The target was a DUF3572 domain-containing protein from Paremcibacter congregatus.

Target sequence: MGDILDRLDELSLFEGDAESYVLEFVEDRGLLDGLPENLQPYFDTEAFARDMLLGGDIEEVAIMGRRFVVWGC

Starting antibody Fv, numbered sequentially along each chain: VH: EVQLVESGPALVKPTQTLTLTCSFSGFSLSTSGVGISWIRQPPGKALEWLALIEPGEAPDYITYSSSLKTRLTISKDTSKSQVVLTMTNMDPVDTATYYCARHNNDDDGPGFHFDLWGRGTLVTVSS VL: QPVLTQPPSASGTPGQRVTISCSGSSSNIGRFYVSWYQQVPGTAPKLLIYGNSNRPSGVPDRFSGSKSATSASLAISGLQSEDEADYYCAALDNGYSVQFVFGGGTKLTVL

In silico complex, binder last:
């Protein structure tokens, strides 16, 4: 926590929880491109977000009582 | 009673076109999020998904197995409560039990899955 | 080769816990929910698990499912003789083309 606050100007931030971030990530990266519209709701957002958190791709933090997703480099 | 029943020929000669009908009852195929797939199983082998139809706002949503798409056509006739699959240029390797199965997104919980299956119909392709 | 890989067979004795694995990829299990189907020889498949871990009404709670990364697992606790069947995992896949894929199936023998 303290290390993240010291590095905020070096990190990318998204206000929201990991699942909300993943919805943006999936759209921005085109992971569902080619998938018919009727099948897109079957994307497993919760599991995808959990895997990104466990893999260290992103981290959830609280800053002044508000939730953020952070990722670096 | 909610059910699916497959019908069609038990025997087809090589090169012929197979037509299978899935008759459904106890639910409607006019609601978005409910659809029918065809799945086959060669004797002693694994399940293979073939095609999906789901009602859309003209046209319907249709998806075919990529390996078989040039041979498959799926359609529905809601007035008869039927879904029809045609498969062209049949070959002995297409001998299998053919199932129709329903998916229902609206109130069954997460995921695309088949909550209702027909009993299947065996189609033998032989000279 | 099936897109989802399962062991071709598994076995256990009554009362034991058995697990059946299902190995996929980022284009299927990594993105989409897993379902499992039970097929007693000579009958149609029956939905056993949906949404990775949910049981439909009528499926005993000794059946459980889980998913981690690109793999899924079906566990059967308190194994009974009627559990002898073929088991298939399945998921949507959007690799090079969109499709629904089944695993190769696992024949479970109750000894």
């Amino acid at each position: 926590m303290g290390d993240i606050l010291d590095r905020l100007d070096e990190l990318s931030l998204f206000e929201g929880d990991a699942e909300s971030y993943v919805l943006e990530f999936v759209e921005d990266r085109g992971l569902l491109d080619g998938l018919p519209e009727n099948l897109q709701p079957y994307f497993d957002t919760e599991a995808f977000a959990r895997d990104m958190l466990l893999g260290g791709d992103i981290e959830e933090v609280a800053i002044m009582g508000r939730r953020f997703v952070v990722w670096g480099c | 009673e909610v059910q699916l029943v497959e019908s069609g020929p038990a025997l087809v000669k090589p090169t012929q076109t197979l037509t299978l009908t899935c008759s459904f009852s106890g639910f409607s195929l006019s609601t978005s999020g409910v659809g029918i797939s065809w799945i086959r199983q060669p004797p002693g082998k694994a399940l293979e998904w073939l095609a999906l139809i789901e009602p859309g706002e003209a046209p319907d949503y249709i998806t075919y197995s990529s390996s078989l798409k040039t041979r498959l056509t799926i359609s529905k006739d809601t007035s008869k409560s039927q879904v029809v699959l045609t498969m062209t240029n049949m070959d002995p390797v297409d001998t299998a039990t053919y199932y129709c199965a329903r998916h229902n997104n609206d109130d069954d919980g997460p995921g695309f899955h088949f909550d209702l299956w027909g009993r299947g119909t065996l189609v033998t392709v032989s000279s | 080769q099936p897109v989802l890989t399962q062991p071709p067979s598994a076995s256990g004795t009554p009362g034991q816990r058995v697990t059946i694995s299902c190995s996929g990829s980022s284009s299927n299990i990594g993105r989409f929910y897993v379902s499992w189907y039970q097929q007693v020889p000579g009958t149609a498949p029956k939905l056993l698990i949906y949404g990775n871990s949910n049981r439909p009404s009528g499926v005993p709670d000794r059946f459980s499912g889980s998913k981690s990364a690109t793999s899924a697992s079906l566990a059967i606790s308190g194994l009974q003789s009627e559990d002898e069947a073929d088991y298939y995992c399945a998921a949507l896949d959007n690799g090079y083309s969109v499709q629904f894929v089944f695993g190769g199936g696992t024949k479970l023998t109750v000894l």

Every structure and outcome here was computed, and none was measured.

## Round 1: light-chain L92F

Light-chain Leu92, in CDR-L3, rested against the target's Tyr42 and was swapped for phenylalanine. Predicted affinity fell sharply from that of the starting design. The variant had no reliable pose, so its contacts were unknown, but a rigid ring may have been too bulky for the space beside Tyr42.

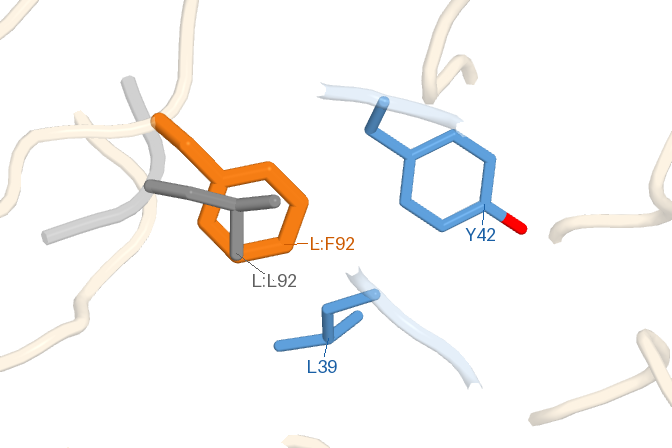
Light-chain L92F near target Leu39 and Tyr42, with the old side chain gray, the new one orange and target residues blue. Dashes in these pictures mark polar contacts in a single prediction; some don't hold up in repeat predictions, and the text doesn't count them.

## Round 2: heavy-chain L52R

In CDR-H2, heavy-chain Leu52 only grazed the target's Asn38 and Leu39. With arginine there, the design came out far behind in the prediction. It could not be placed on the target with confidence, perhaps because a long, charged side chain was hard to accommodate at this spot.

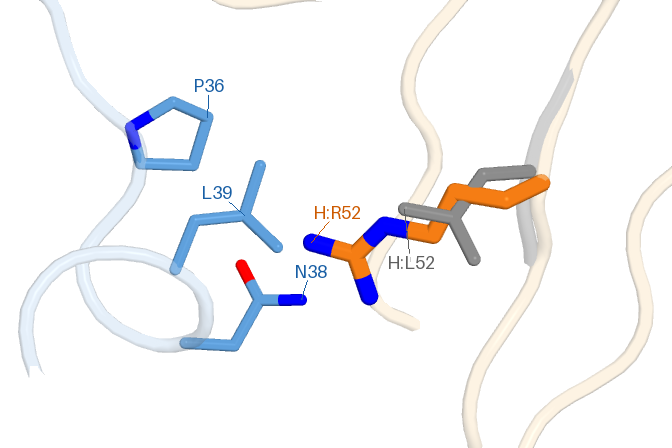
Heavy-chain L52R laid onto the earlier pose, near target Pro36, Asn38 and Leu39.

## Round 3: light-chain G30R

This swap put arginine in place of light-chain Gly30, a CDR-L1 residue that made only glancing contact with the target's Phe48. Predicted affinity rose, and the variant became the best design so far.

Arg30 lay against Phe48 and formed a salt bridge with the target's Asp51. Arginine probably suited the site because its hydrocarbon stem could cover an aromatic ring while its positive tip reached an acid. Glycine could do neither.

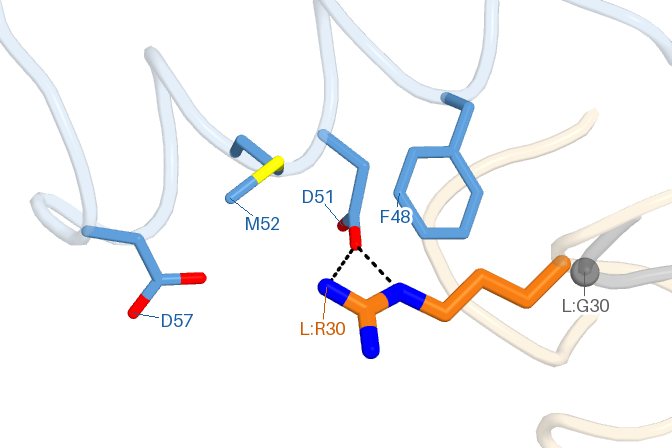
Light-chain G30R with target Phe48, Asp51, Met52 and Asp57.

## Round 4: heavy-chain Y61F

Heavy-chain Tyr61 in CDR-H2 leaned on the target's Asn38, and the swap to phenylalanine removed only its hydroxyl. The variant underperformed the best design so far in silico.

The antibody took a different pose, with Phe61 against the target's Leu5, Leu8, Ile63 and Met64. The greasier ring may have favored that hydrophobic patch, though the contacts revealed no specific role for the hydroxyl.

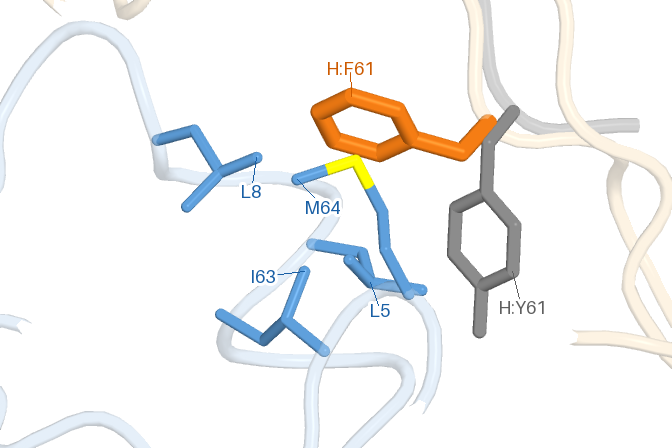
Heavy-chain Y61F with target Leu5, Leu8, Ile63 and Met64, the old binder laid onto the new pose.

## Round 5: light-chain F32L

Leucine replaced light-chain Phe32, whose ring sat among the target's Leu32, Leu35 and Phe43. Predicted affinity was much lower. The pose changed again, taking the new leucine to the target's Phe14, Glu15 and Phe68. Holding the original site apparently needed a broad ring, beyond hydrophobicity alone.

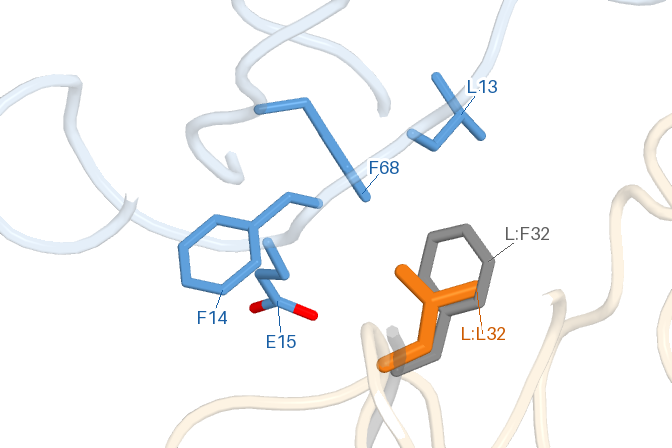
Light-chain F32L with target Leu13, Phe14, Glu15 and Phe68, the old binder laid onto the new pose.

## Round 6: light-chain R31L

Light-chain Arg31 in CDR-L1 touched the target's Phe43, hydrogen-bonded to the backbone of target Leu31, and shared a backbone-to-backbone hydrogen bond with Asp44. Swapping it for leucine brought the design out ahead in the prediction, making it the best design so far, with both G30R and R31L.

The leucine gave up the hydrogen bond to target Leu31 but kept the one to Asp44, and nestled among the target's Leu31, Leu32, Phe43 and Phe48. Nearby, light-chain Phe32 picked up target Tyr42, and light-chain Asn94 gained a hydrogen bond to the backbone of target Asp33. Filling this oily pocket was likely worth more than the lost polar contact.

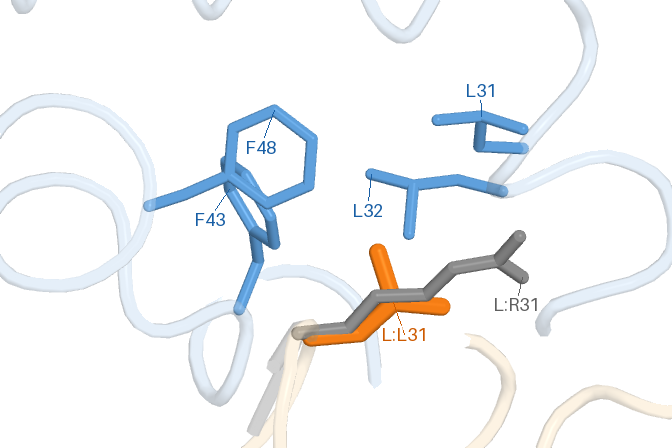
Light-chain R31L with target Leu31, Leu32, Phe43 and Phe48.

## Round 7: light-chain L31F

The new light-chain Leu31, surrounded by those hydrophobic target residues, was changed to phenylalanine. Predicted affinity dropped steeply.

The ring kept Phe43, Phe48 and the backbone bond to Asp44, but lost the target's Leu31 and Leu32. Its neighbors suffered too: light-chain Arg30 came off Phe48, light-chain Phe32 came off target Leu32, and light-chain Asn94 lost its bond to target Leu31. The ring was probably too wide and stiff to seat without disturbing them.

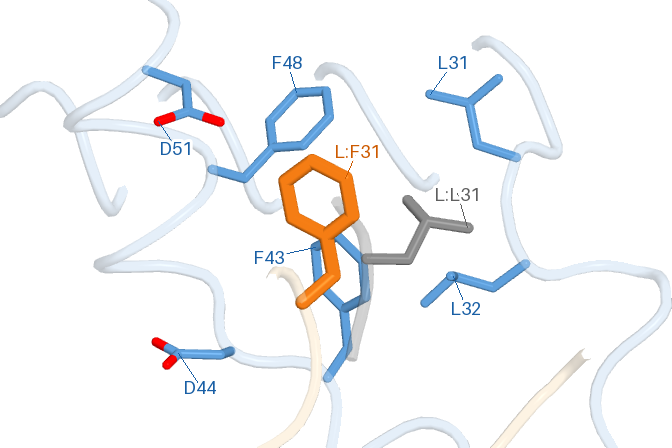
Light-chain L31F with target Leu31, Leu32, Phe43, Asp44, Phe48 and Asp51.

## Round 8: heavy-chain N104S

Heavy-chain Asn104 in CDR-H3 had no lasting contact with the target and was swapped for serine. Predicted affinity was essentially unchanged, and the swap was not kept. Serine did not engage the target either, which likely explained the indifference.

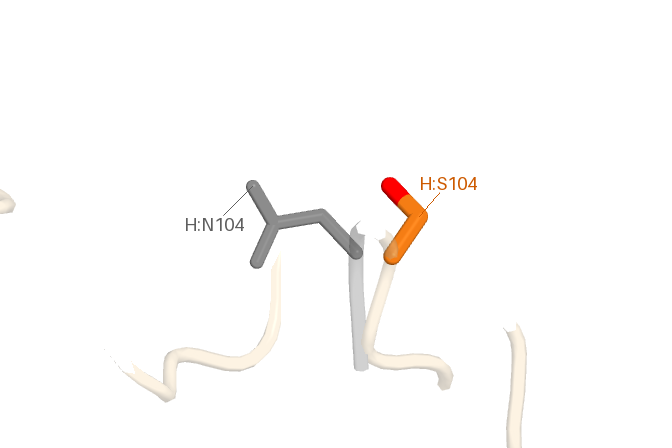
Heavy-chain N104S, with no target residue close enough to be drawn.

## Round 9: light-chain L92V

Here valine replaced light-chain Leu92, which still rested on the target's Tyr42. The design underperformed badly in silico.

Val92 lost Tyr42 and merely brushed target Leu35, while heavy-chain Tyr61 gained a contact with target Glu37. Valine was probably too short. Together with the phenylalanine result, this suggested a narrow size requirement.

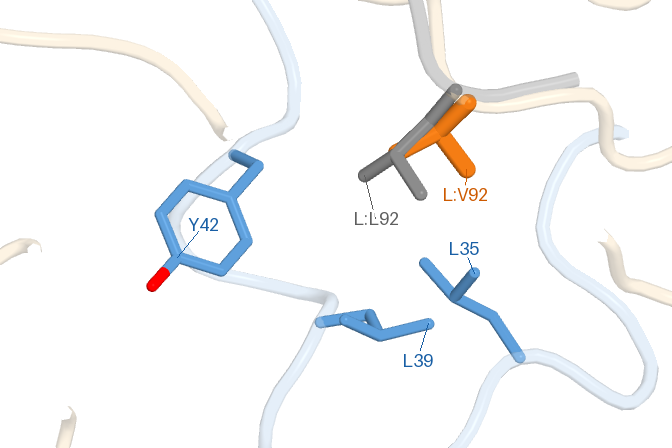
Light-chain L92V with target Leu35, Leu39 and Tyr42.

## Round 10: light-chain L31M

Methionine was tried in place of light-chain Leu31, in the pocket formed by the target's Leu31, Leu32, Phe43 and Phe48. The two designs came out about level in the prediction, and leucine stayed.

Met31 kept the backbone bond to Asp44 and all of the pocket except target Leu32. Light-chain Phe32 also lost that leucine, and light-chain Asn94 lost its bond to target Asp33, but light-chain Arg30 gained a salt bridge with target Asp57. A flexible hydrophobic chain seemed to fit where a ring had not, with gains and losses roughly cancelling.

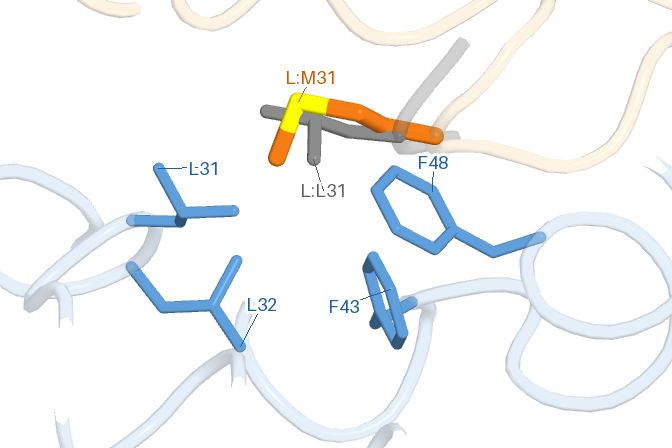
Light-chain L31M with target Leu31, Leu32, Phe43 and Phe48.

## Round 11: light-chain N94D

Light-chain Asn94 in CDR-L3 hydrogen-bonded to the backbone of the target's Leu31 and Asp33. When it became aspartate, predicted affinity was lower.

Asp94 only skimmed the target loop from Leu31 to Leu35. Light-chain Leu31 also lost target Leu31, and light-chain Phe32 lost target Leu32. Asparagine's amide can donate hydrogen bonds to backbone carbonyls and a charged aspartate cannot, which was the likely cause. An added negative charge may also have sat poorly on this acidic target.

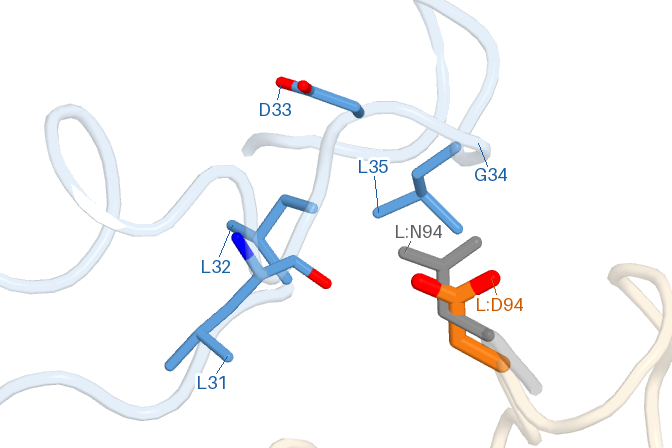
Light-chain N94D with target Leu31, Leu32, Asp33, Gly34 and Leu35.

## Round 12: heavy-chain D106W

Tryptophan replaced heavy-chain Asp106, a CDR-H3 residue with no consistent target contact. Predicted affinity hardly moved, so aspartate remained. Even this large ring found no stable partner, suggesting that the position lay outside the working interface.

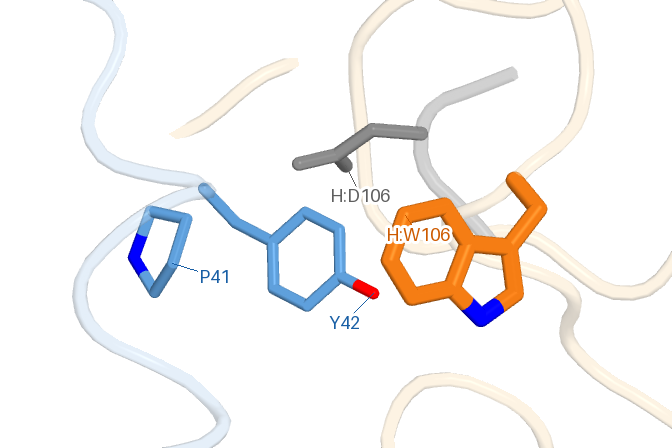
Heavy-chain D106W near target Pro41 and Tyr42.

## Round 13: light-chain R30W

Light-chain Arg30, which covered the target's Phe48 and paired with Asp51, was swapped for tryptophan. The variant came out a long way behind in the prediction.

Trp30 touched Phe48 and target Leu31, and light-chain Ala69 gained a backbone hydrogen bond to Asp51, but the salt bridge was gone. Extra hydrophobic contact apparently could not replace the charge pair, and the ring's bulk may have added to the cost.

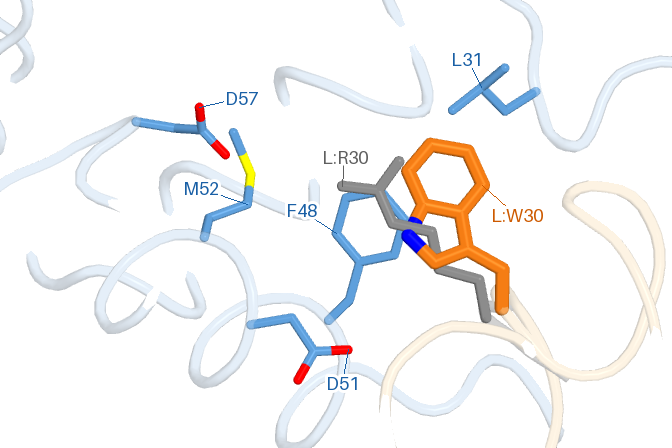
Light-chain R30W with target Leu31, Phe48, Asp51, Met52 and Asp57.

## Round 14: light-chain N52R

In CDR-L2, light-chain Asn52 hydrogen-bonded to the target's Asp44. Changing it to arginine sent predicted affinity far lower, and no dependable pose emerged. Arginine can pair with aspartate, but it may have been too long here, and light-chain Lys67 already supplied Asp44 with a salt bridge.

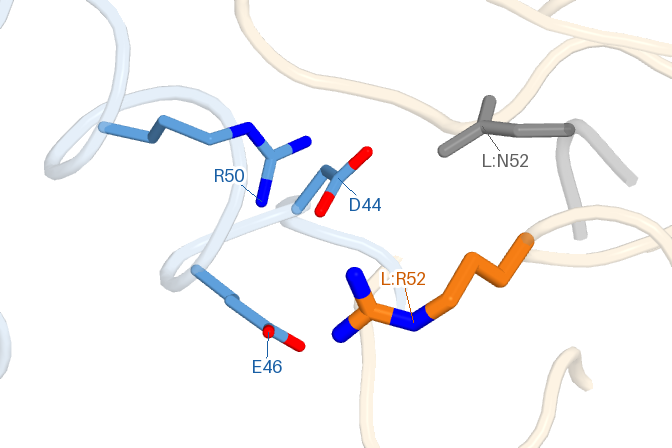
Light-chain N52R laid onto the earlier pose, near target Asp44, Glu46 and Arg50.

## Round 15: heavy-chain E54S

Heavy-chain Glu54 in CDR-H2 lay along the target's Asn38 and hydrogen-bonded to it. With serine in its place, predicted affinity fell a great deal.

Ser54 scarcely reached Asn38. Heavy-chain Tyr61 shifted from Asn38 to the target's Pro36 and Leu39, light-chain Val98 lost Pro36, and heavy-chain Asn104 gained a backbone hydrogen bond to target Tyr42. Glutamate's reach to Asn38 had probably helped hold this part of the interface in position.

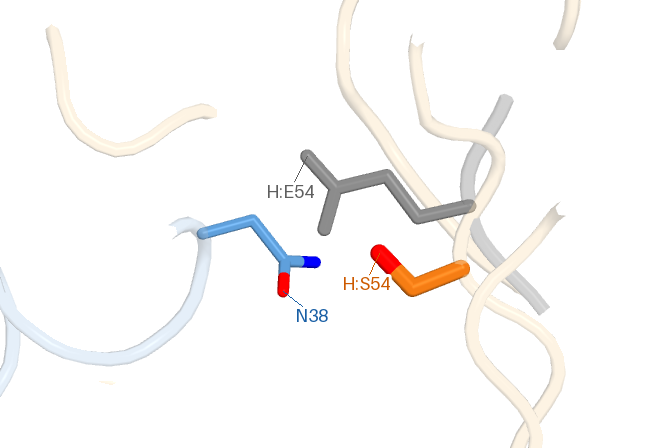
Heavy-chain E54S with target Asn38.

## Round 16: light-chain L92S

Serine was substituted for light-chain Leu92, the partner of target Tyr42. This design underperformed by a wide margin in silico and had no trustworthy pose. Small and polar, serine presumably left the tyrosine uncovered, consistent with a need for leucine's size and greasiness.

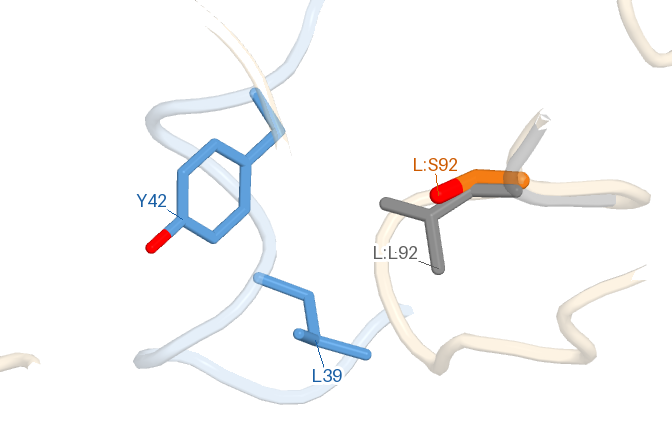
Light-chain L92S laid onto the earlier pose, near target Leu39 and Tyr42.

## Round 17: light-chain F32G

Light-chain Phe32, now touching the target's Leu32, Leu35, Tyr42 and Phe43, was cut back to glycine. Predicted affinity plunged, and the complex could not be modelled with confidence. Removing the ring probably emptied the hydrophobic center of the interface and may also have loosened CDR-L1.

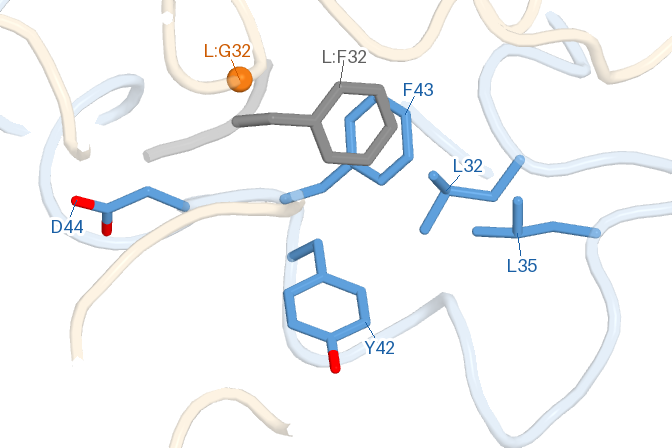
Light-chain F32G with target Leu32, Leu35, Tyr42, Phe43 and Asp44.

## The final design

The best design overall carried light-chain G30R and R31L. It came out far ahead of the start in the prediction, with a confidently modelled interface.

Final sequence: VH: EVQLVESGPALVKPTQTLTLTCSFSGFSLSTSGVGISWIRQPPGKALEWLALIEPGEAPDYITYSSSLKTRLTISKDTSKSQVVLTMTNMDPVDTATYYCARHNNDDDGPGFHFDLWGRGTLVTVSS VL: QPVLTQPPSASGTPGQRVTISCSGSSSNIRLFYVSWYQQVPGTAPKLLIYGNSNRPSGVPDRFSGSKSATSASLAISGLQSEDEADYYCAALDNGYSVQFVFGGGTKLTVL

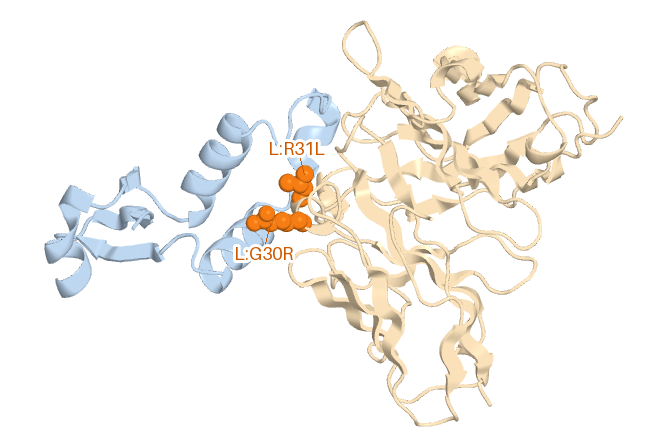
The final complex, with the target pale blue, the binder pale orange and the side chains that differ from the start as orange spheres.

## What this target wants

The predictions favored close-fitting hydrophobic side chains on the light chain. These were leucine or methionine at 31, against the target's Leu31, Phe43 and Phe48; phenylalanine at 32, among the target's Leu32, Leu35, Tyr42 and Phe43; and leucine at 92, against Tyr42. Heavy-chain Phe112 and light-chain Tyr33, Lys67 and Val98 also made contacts but were never varied.

Around that core, the predictions favored polar groups with the right reach. Light-chain Arg30 served target Phe48 and Asp51, light-chain Asn52 met Asp44, and light-chain Asn94 bonded to the target backbone. Heavy-chain Glu54 and Tyr61 held target Asn38.

They argued against rings at light-chain 30, 31 or 92, smaller residues at light-chain 32 or 92, and an acid at light-chain 94. Arginine at position 52 of either chain, serine at heavy-chain 54 and phenylalanine at heavy-chain 61 were also disfavored. The swaps at heavy-chain 104 and 106, which did not engage the target, left predicted affinity about where it was.